# Design review: a minibinder for RAD52 motif-containing protein 1

Target sequence: MEAEVVDFRVPVESNKTVLVWDIPPTHGEAHIHAQLHAVFSSFGPVYLLKVSPNAPLHPPGFYALIKFFSAAHAAAAQRITDGRPLLDDSPLKTQ

Starting binder: MSEEERERERREKIRMLLMLALEIAMRIDEVLMNGEEEDGEARERQLEEIQDLIGIFKRLAKSV

The target is RAD52 motif-containing protein 1 from Percomorphaceae, or possibly one domain of it. The site centres on strands carrying target Thr17, Leu19, Tyr63 and Leu65, along with the charged Lys50 and Lys67. Target loops add Trp21, the stretch from Asn54 to His58, and Gln95. The 64-residue binder meets this surface with two helices.

All structures and effects on binding described here come from computer modelling, with nothing measured in the laboratory. Each mutant carries the binder changes named in its heading and is compared with the working design, the best-ranked sequence up to that point.

## Tyrosine in place of Arg27, proline in place of Glu49

This mutant ranks lower than the starting sequence, which remains the working design. Tyrosine removes a positive charge near target Lys50 but finds no lasting contact. Proline gives up the salt bridge to that lysine, and binder Asp52 loses hold of target Thr17, although binder Glu48 gains a salt bridge to target Lys67. Proline lacks the backbone NH needed for helical hydrogen bonding, so it may disturb the second helix.

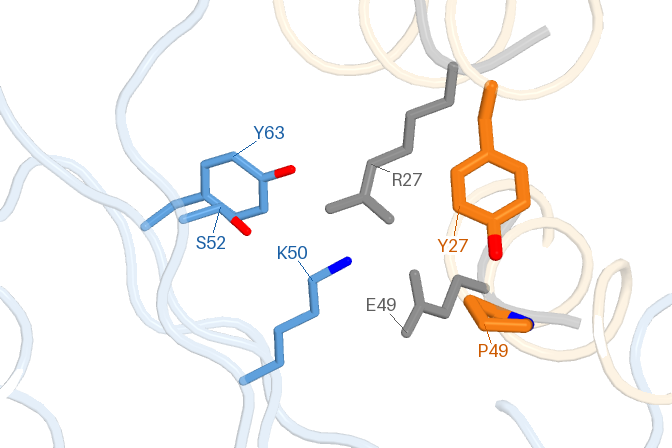
Tyrosine in place of Arg27 and proline in place of Glu49, with old side chains gray, new ones orange, and target Lys50, Ser52 and Tyr63 blue. Each close-up shows one of several predicted models, with close polar atoms joined by dashes; the text counts only contacts that most of the models share.

## Isoleucine in place of Arg15, methionine in place of Glu23

The modelled interaction stays about the same, and neither change is kept. Removing binder Arg15 ends both a salt bridge to target Asp22 and a likely repulsion from target Lys93, effects that may cancel. Methionine still rests against target Tyr63 but cannot reproduce the glutamate's hydrogen bond. Elsewhere, some packing is lost and some gained.

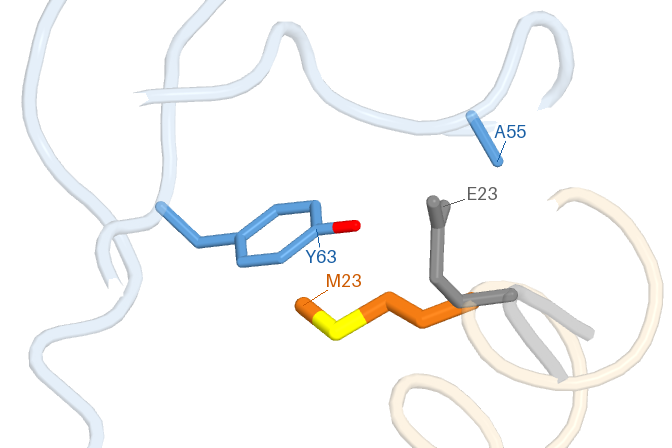
Methionine in place of Glu23, beside target Ala55 and Tyr63.

## Phenylalanine in place of Met19, aspartate in place of Glu49

The pair ranks about level with the working design and is set aside. Where binder Met19 touches only target His58, the phenylalanine ring also reaches target Trp21, Asn54 and Tyr63. Aspartate preserves the salt bridge to target Lys50. The contacts alone do not explain why the broader packing brings no advantage.

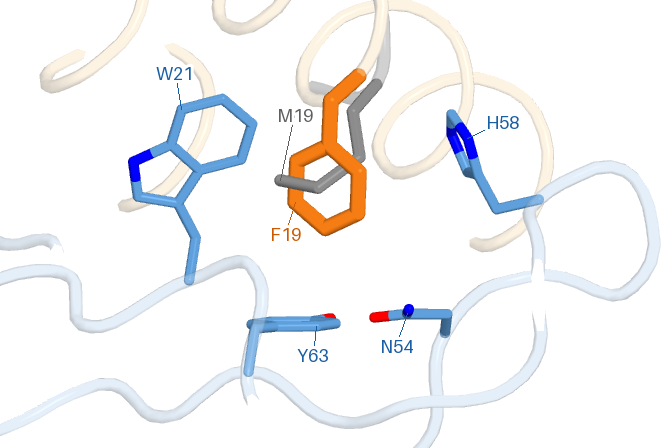
Phenylalanine in place of Met19, among target Trp21, Asn54, His58 and Tyr63.

## Alanine in place of Lys13, phenylalanine in place of Met19

These changes are expected to help, and both enter the working design. Phenylalanine again extends the packing from target His58 to Trp21, Asn54 and Tyr63, a largely aromatic group that should suit a flat ring. Binder Glu23 trades its hydrogen bond to target Tyr63 for one to the backbone of target Ala55.

Neither lysine nor alanine at binder position 13 has a consistent partner on the target. Alanine may help by favoring the helix, or aspartate may offset a benefit from the ring in the previous mutant.

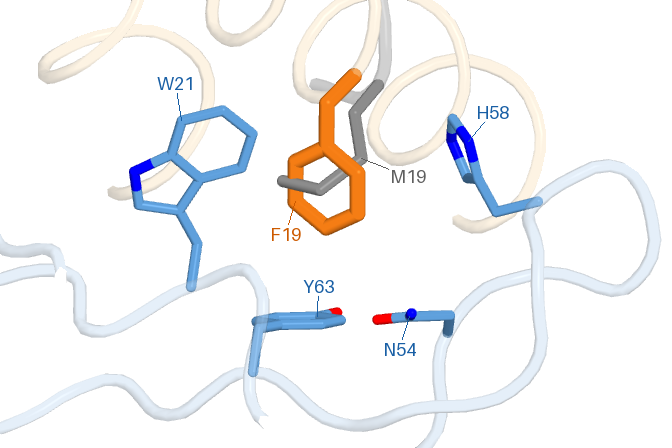
Target Trp21, Asn54, His58 and Tyr63 around phenylalanine in place of binder Met19.

## Alanine in place of Glu12, isoleucine in place of Asp52

The mutant ranks far lower and is dropped. It has no reliably predicted bound position, so only the old contacts offer clues. Binder Glu12 lies against target Trp21 and pairs with target Lys93, while binder Asp52 hydrogen-bonds to target Thr17 and pairs with target Lys67. Nonpolar replacements cannot supply those polar interactions, and either loss could matter.

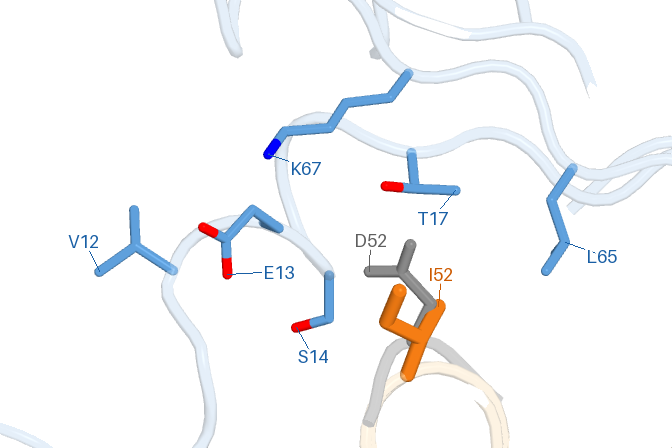
Isoleucine in place of Asp52, with target Val12, Ser14, Thr17, Leu65 and Lys67.

## Alanine in place of Met16, valine in place of Leu60

Here the modelled interaction gets much stronger, and this mutant becomes the working design. Alanine loses methionine's contact with target Leu19 but still meets target Trp21 and Gln95. Valine, like leucine, sits against that glutamine.

Binder Glu48, Gln51 and Asp52 now reach target Val12, while binder Arg15 leaves target Asp22 and Lys93. Smaller side chains may let the helices settle more closely onto the site, though the gain cannot be assigned to either change alone.

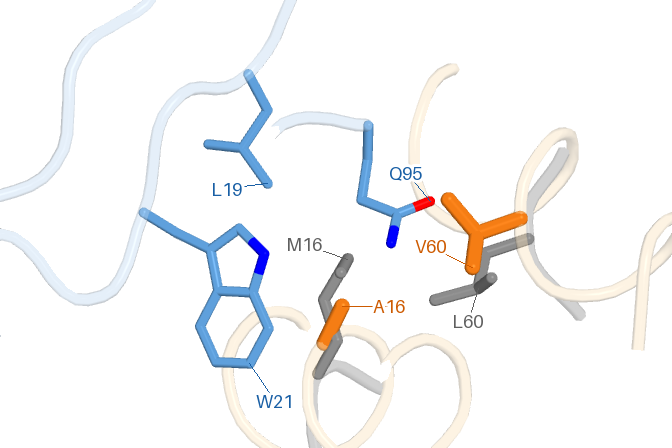
Alanine in place of Met16 and valine in place of Leu60, near target Leu19, Trp21 and Gln95.

## Phenylalanine in place of Glu12, aspartate in place of Glu23

This combination is expected to hurt badly and is not kept. Phenylalanine forfeits the salt bridge to target Lys93 and only grazes target Trp21. In the working design, binder Glu23 hydrogen-bonds to target His58, Tyr63 and the Ala55 backbone, whereas aspartate holds only Tyr63. Its charge is the same, so the shorter reach probably accounts for the missing bonds.

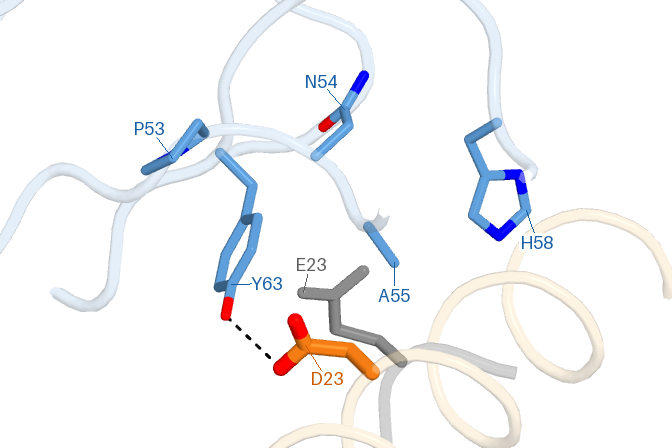
Aspartate in place of Glu23, with target Pro53, Asn54, Ala55, His58 and Tyr63.

## Asparagine in place of Ala13, glutamine in place of Phe19

The modelled interaction gets much weaker, leaving the working design as it is. Asparagine gains a hydrogen bond to target Gln95, and glutamine bonds to target Asn54 and His58. However, the ring's packing against target Trp21 and Tyr63 disappears, as does the contact of binder Ala16 with target Gln95. The new hydrogen bonds, which must compete with water, seem a poor exchange for nonpolar packing.

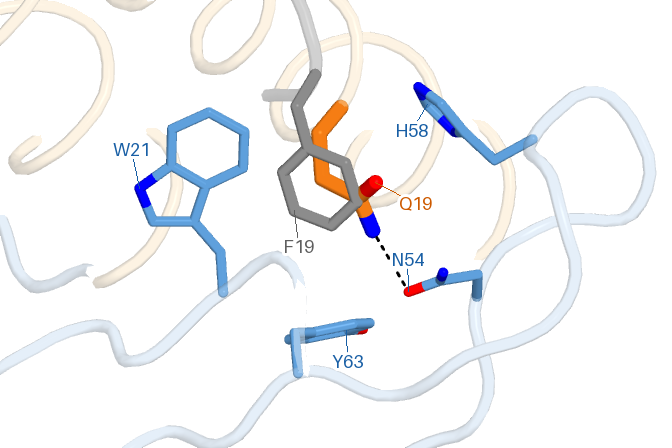
Glutamine in place of Phe19, facing target Trp21, Asn54, His58 and Tyr63.

## Tyrosine in place of Leu20, serine in place of Leu22

Ranking far lower, this mutant is discarded, and its placement on the target is uncertain. In the working design, binder Leu20 meets target Leu19, and binder Leu22 leans on target Leu57 and His58. Tyrosine may crowd the first spot, while serine may be too small and polar for the second.

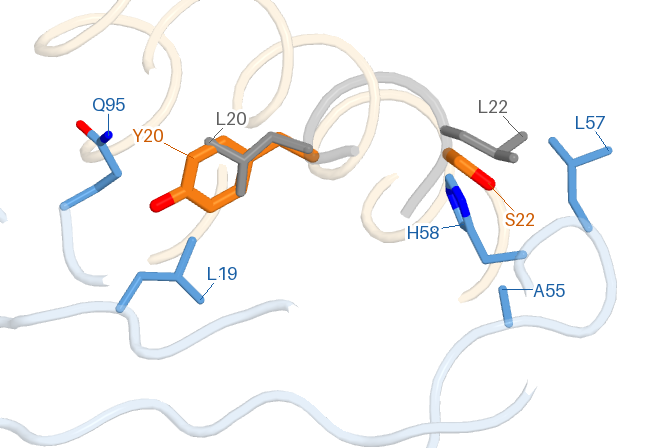
Tyrosine in place of Leu20 and serine in place of Leu22, with target Leu19, Ala55, Leu57, His58 and Gln95.

## Isoleucine in place of Phe19, leucine in place of Glu23

Together these are expected to hurt, so neither is adopted. Isoleucine keeps contact with target Trp21 and His58 but falls short of Tyr63. Leucine touches that tyrosine without any of the glutamate's hydrogen bonds, and binder Leu22 loses target Leu57. Hydrophobic character alone appears insufficient to replace the ring and acid together.

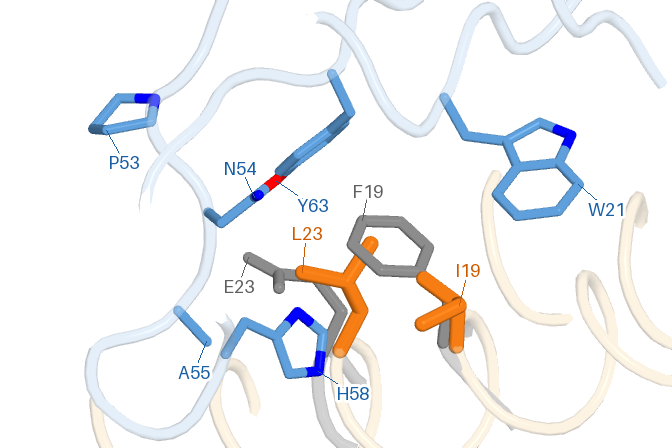
Isoleucine in place of Phe19 and leucine in place of Glu23, near target Trp21, Ala55, His58 and Tyr63.

## Valine in place of Leu22, tryptophan in place of Ile56

The result ranks far below the working design and is rejected. No dependable bound arrangement emerges. Binder Ile56 normally sits on target Thr17 and Leu19, where a strand surface may leave little room for tryptophan. Valine could also be too short to follow leucine to target Leu57 and His58.

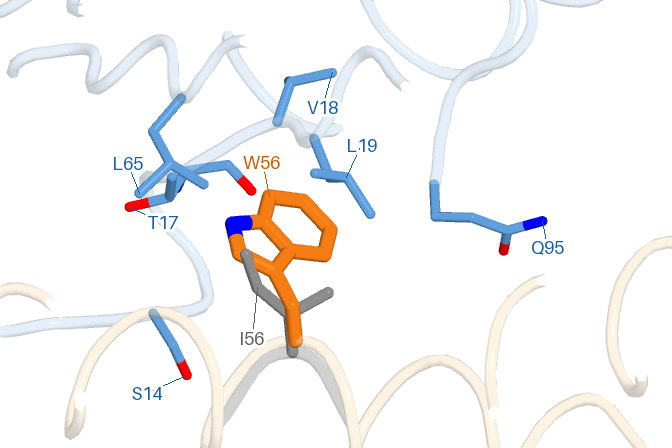
Tryptophan in place of Ile56, overlaid on the working design's pose beside target Ser14, Thr17, Leu19 and Leu65.

## Isoleucine in place of Phe19, proline in place of Glu49

A much weaker modelled interaction rules this pair out. Isoleucine again misses target Tyr63, while proline loses the packing and salt bridge with target Lys50 and merely brushes target Leu65. Binder Arg59 also loses a hydrogen bond to the backbone of target Gln95. The drop exceeds that of the earlier mutant with isoleucine at 19, consistent with proline distorting the second helix.

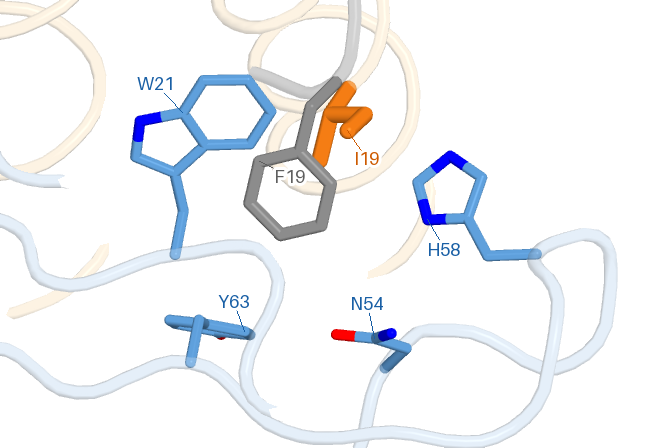
Isoleucine in place of Phe19, among target Trp21, Asn54, His58 and Tyr63.

## Phenylalanine in place of Leu22, methionine in place of Val60

These changes are expected to hurt considerably and are left behind. Phenylalanine retains leucine's contacts with target Leu57 and His58 and adds Ala55, while methionine still meets target Gln95. Binder Met26 loses target Pro56, but other contacts appear, so the pattern does not readily explain the drop. Extra bulk may interfere with a close fit.

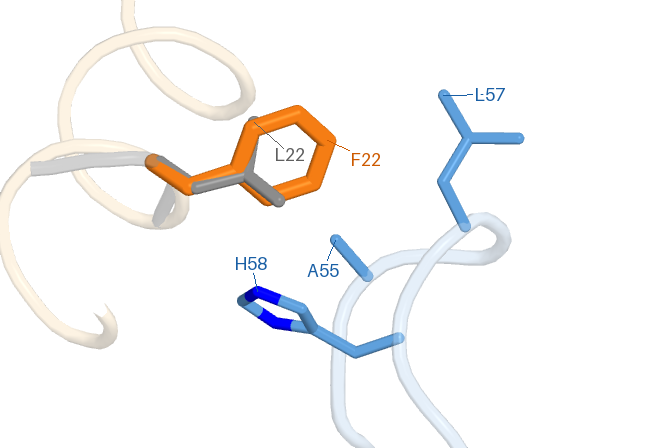
Phenylalanine in place of Leu22, next to target Ala55, Leu57 and His58.

## Methionine in place of Leu53, serine in place of Val60

This mutant ranks lower, and the working design stands. Methionine keeps leucine's contact with target Leu65 and extends to Tyr63. Serine replaces packing against target Gln95 with a hydrogen bond, and binder Met26 again loses target Pro56. Binder position 60 may prefer a compact nonpolar side chain, although the methionine could equally be responsible.

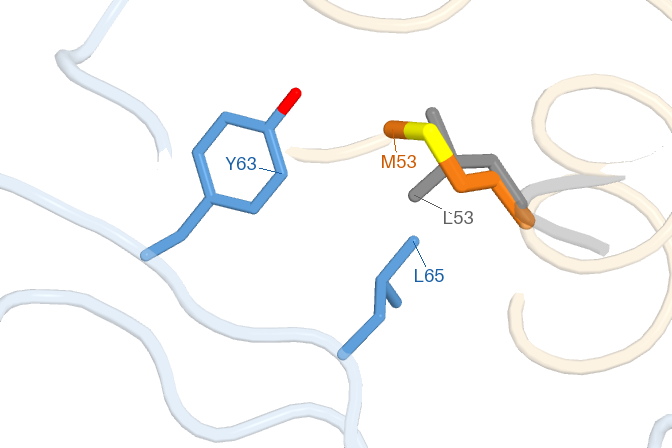
Methionine in place of Leu53, beside target Tyr63 and Leu65.

## Threonine in place of Glu23, tryptophan in place of Ile56

The modelled interaction weakens sharply, and both changes are dropped. The binder cannot be placed with confidence. Threonine is probably too short for the glutamate's hydrogen bonds to target Ala55, His58 and Tyr63. Both mutants with tryptophan at 56 fare similarly, which suggests crowding over target Thr17 and Leu19 without isolating it as the cause.

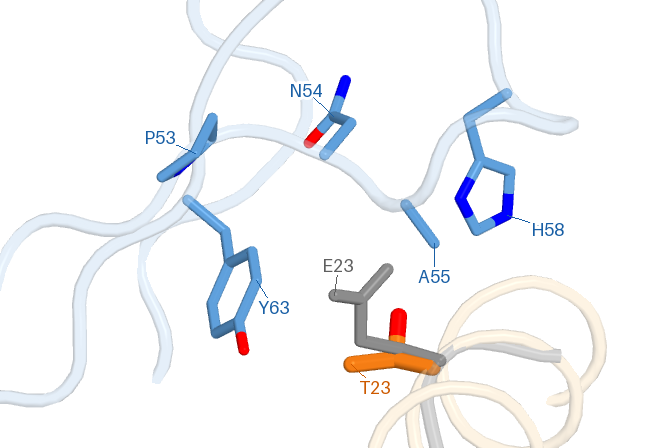
Threonine in place of Glu23, superimposed on the working design's pose with target Asn54, Ala55, His58 and Tyr63.

## Serine in place of Phe19, methionine in place of Ile56

This pair ranks far lower and is not carried forward. Its predicted position is too uncertain for new contacts to be read. Serine removes the ring that lies against target Trp21, His58 and Tyr63, a plausible cost. Flexible methionine may also fit target Thr17 and Leu19 less neatly than branched isoleucine.

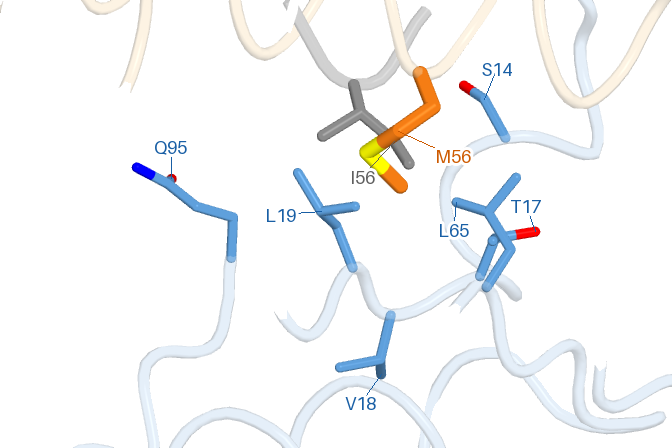
Methionine in place of Ile56, with target Ser14, Thr17, Leu19, Leu65 and Gln95.

## Glycine in place of Glu36, phenylalanine in place of Glu49

The mutant ranks higher and becomes the working design. Phenylalanine sacrifices the salt bridge to target Lys50 but still lies against that residue and adds target Tyr63 and Leu65. Binder Ile56 also reaches target Leu65, and the backbone of binder Gly55 hydrogen-bonds to target Ser14. Among the losses is the salt bridge from binder Glu12 to target Lys93.

Binder position 36 has no persistent target contact before or after. Covering nonpolar surface with the ring is therefore the likelier explanation, though an indirect effect of glycine remains possible.

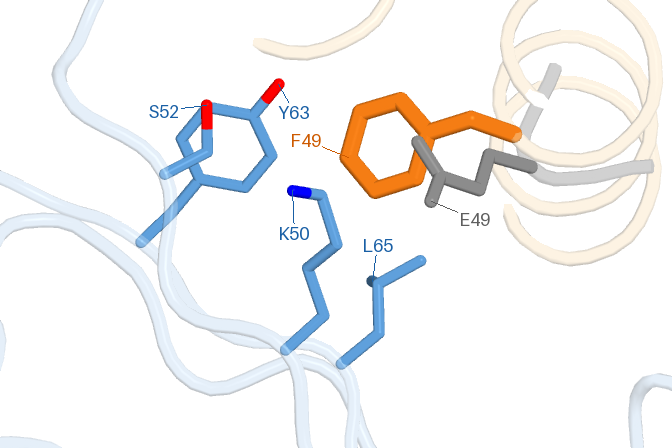
Phenylalanine in place of Glu49, near target Lys50, Ser52, Tyr63 and Leu65.

## Tyrosine in place of Met26, valine in place of Ile56

Little difference is expected from these changes, and the working design is retained. Tyrosine stays on target Ala55 while exchanging Leu57 for Pro56. Valine keeps target Thr17 but loses Leu19 and Leu65. Either both changes are tolerated or one compensates for the other.

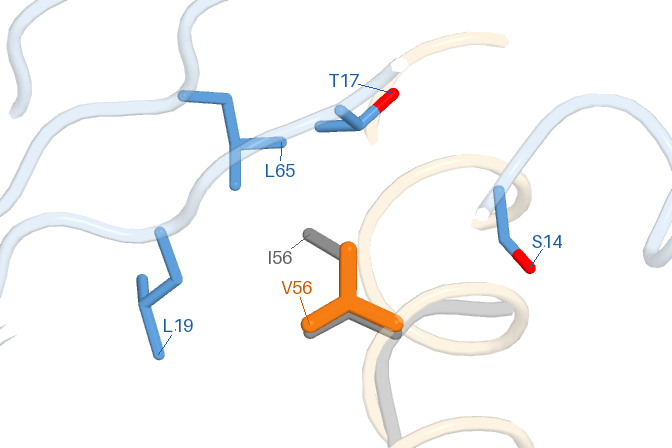
Valine in place of Ile56, beside target Ser14, Thr17, Leu19 and Leu65.

## The final design and what the target wants

Best design overall: MSEEERERERREAIRALLFLALEIAMRIDEVLMNGGEEDGEARERQLEFIQDLIGIFKRVAKSV

This is the mutant with glycine in place of Glu36 and phenylalanine in place of Glu49, which also inherits Ala13, Ala16, Phe19 and Val60. It ranks far higher than the start, and its interface is predicted with confidence.

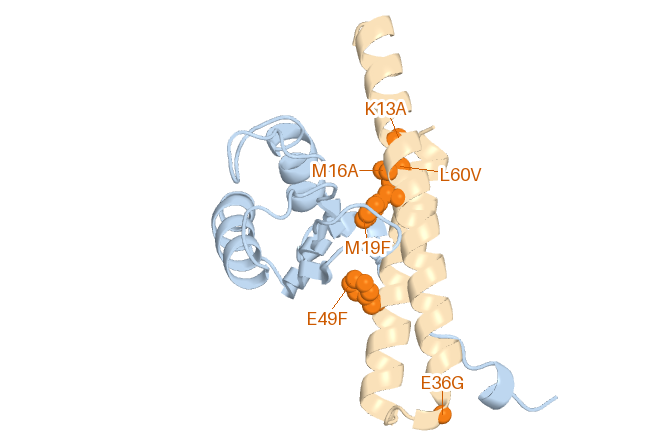
The whole final complex, with the target pale blue, the binder pale orange, and side chains that differ from the start as orange spheres.

Because changes come in pairs, preferences at single positions are inferences. The predictions favor an aromatic ring on each binder helix: Phe19 among target Trp21, Asn54, His58 and Tyr63, and Phe49 across target Lys50, Tyr63 and Leu65. Around the rings they favor moderate aliphatic side chains. Binder Leu20, Leu53 and Ile56 cover the target's strands, and binder Leu22 meets the loop at target Leu57 and His58. Near target Gln95, the compact binder pair Ala16 and Val60 ranks well.

Polar side chains appear to need sufficient reach. With Phe19 present, the predictions favor keeping binder Glu23, which hydrogen-bonds to target His58, Tyr63 and the Ala55 backbone. Binder Asp52, paired with target Lys67, also looks worth preserving. Binder Arg27 bonds to target Ser52 and Tyr63, and binder Arg59 to the backbone of target Ser14 and Thr17, though neither arginine's contribution is established.

The predictions disfavor mutants with proline at binder position 49, tryptophan at 56, a nonaromatic replacement for Phe19, a shortened side chain at 23, or added bulk at 22 and 60 together. Overall, they favor close nonpolar packing from intact helices, and they do not reward new hydrogen bonds gained at its expense.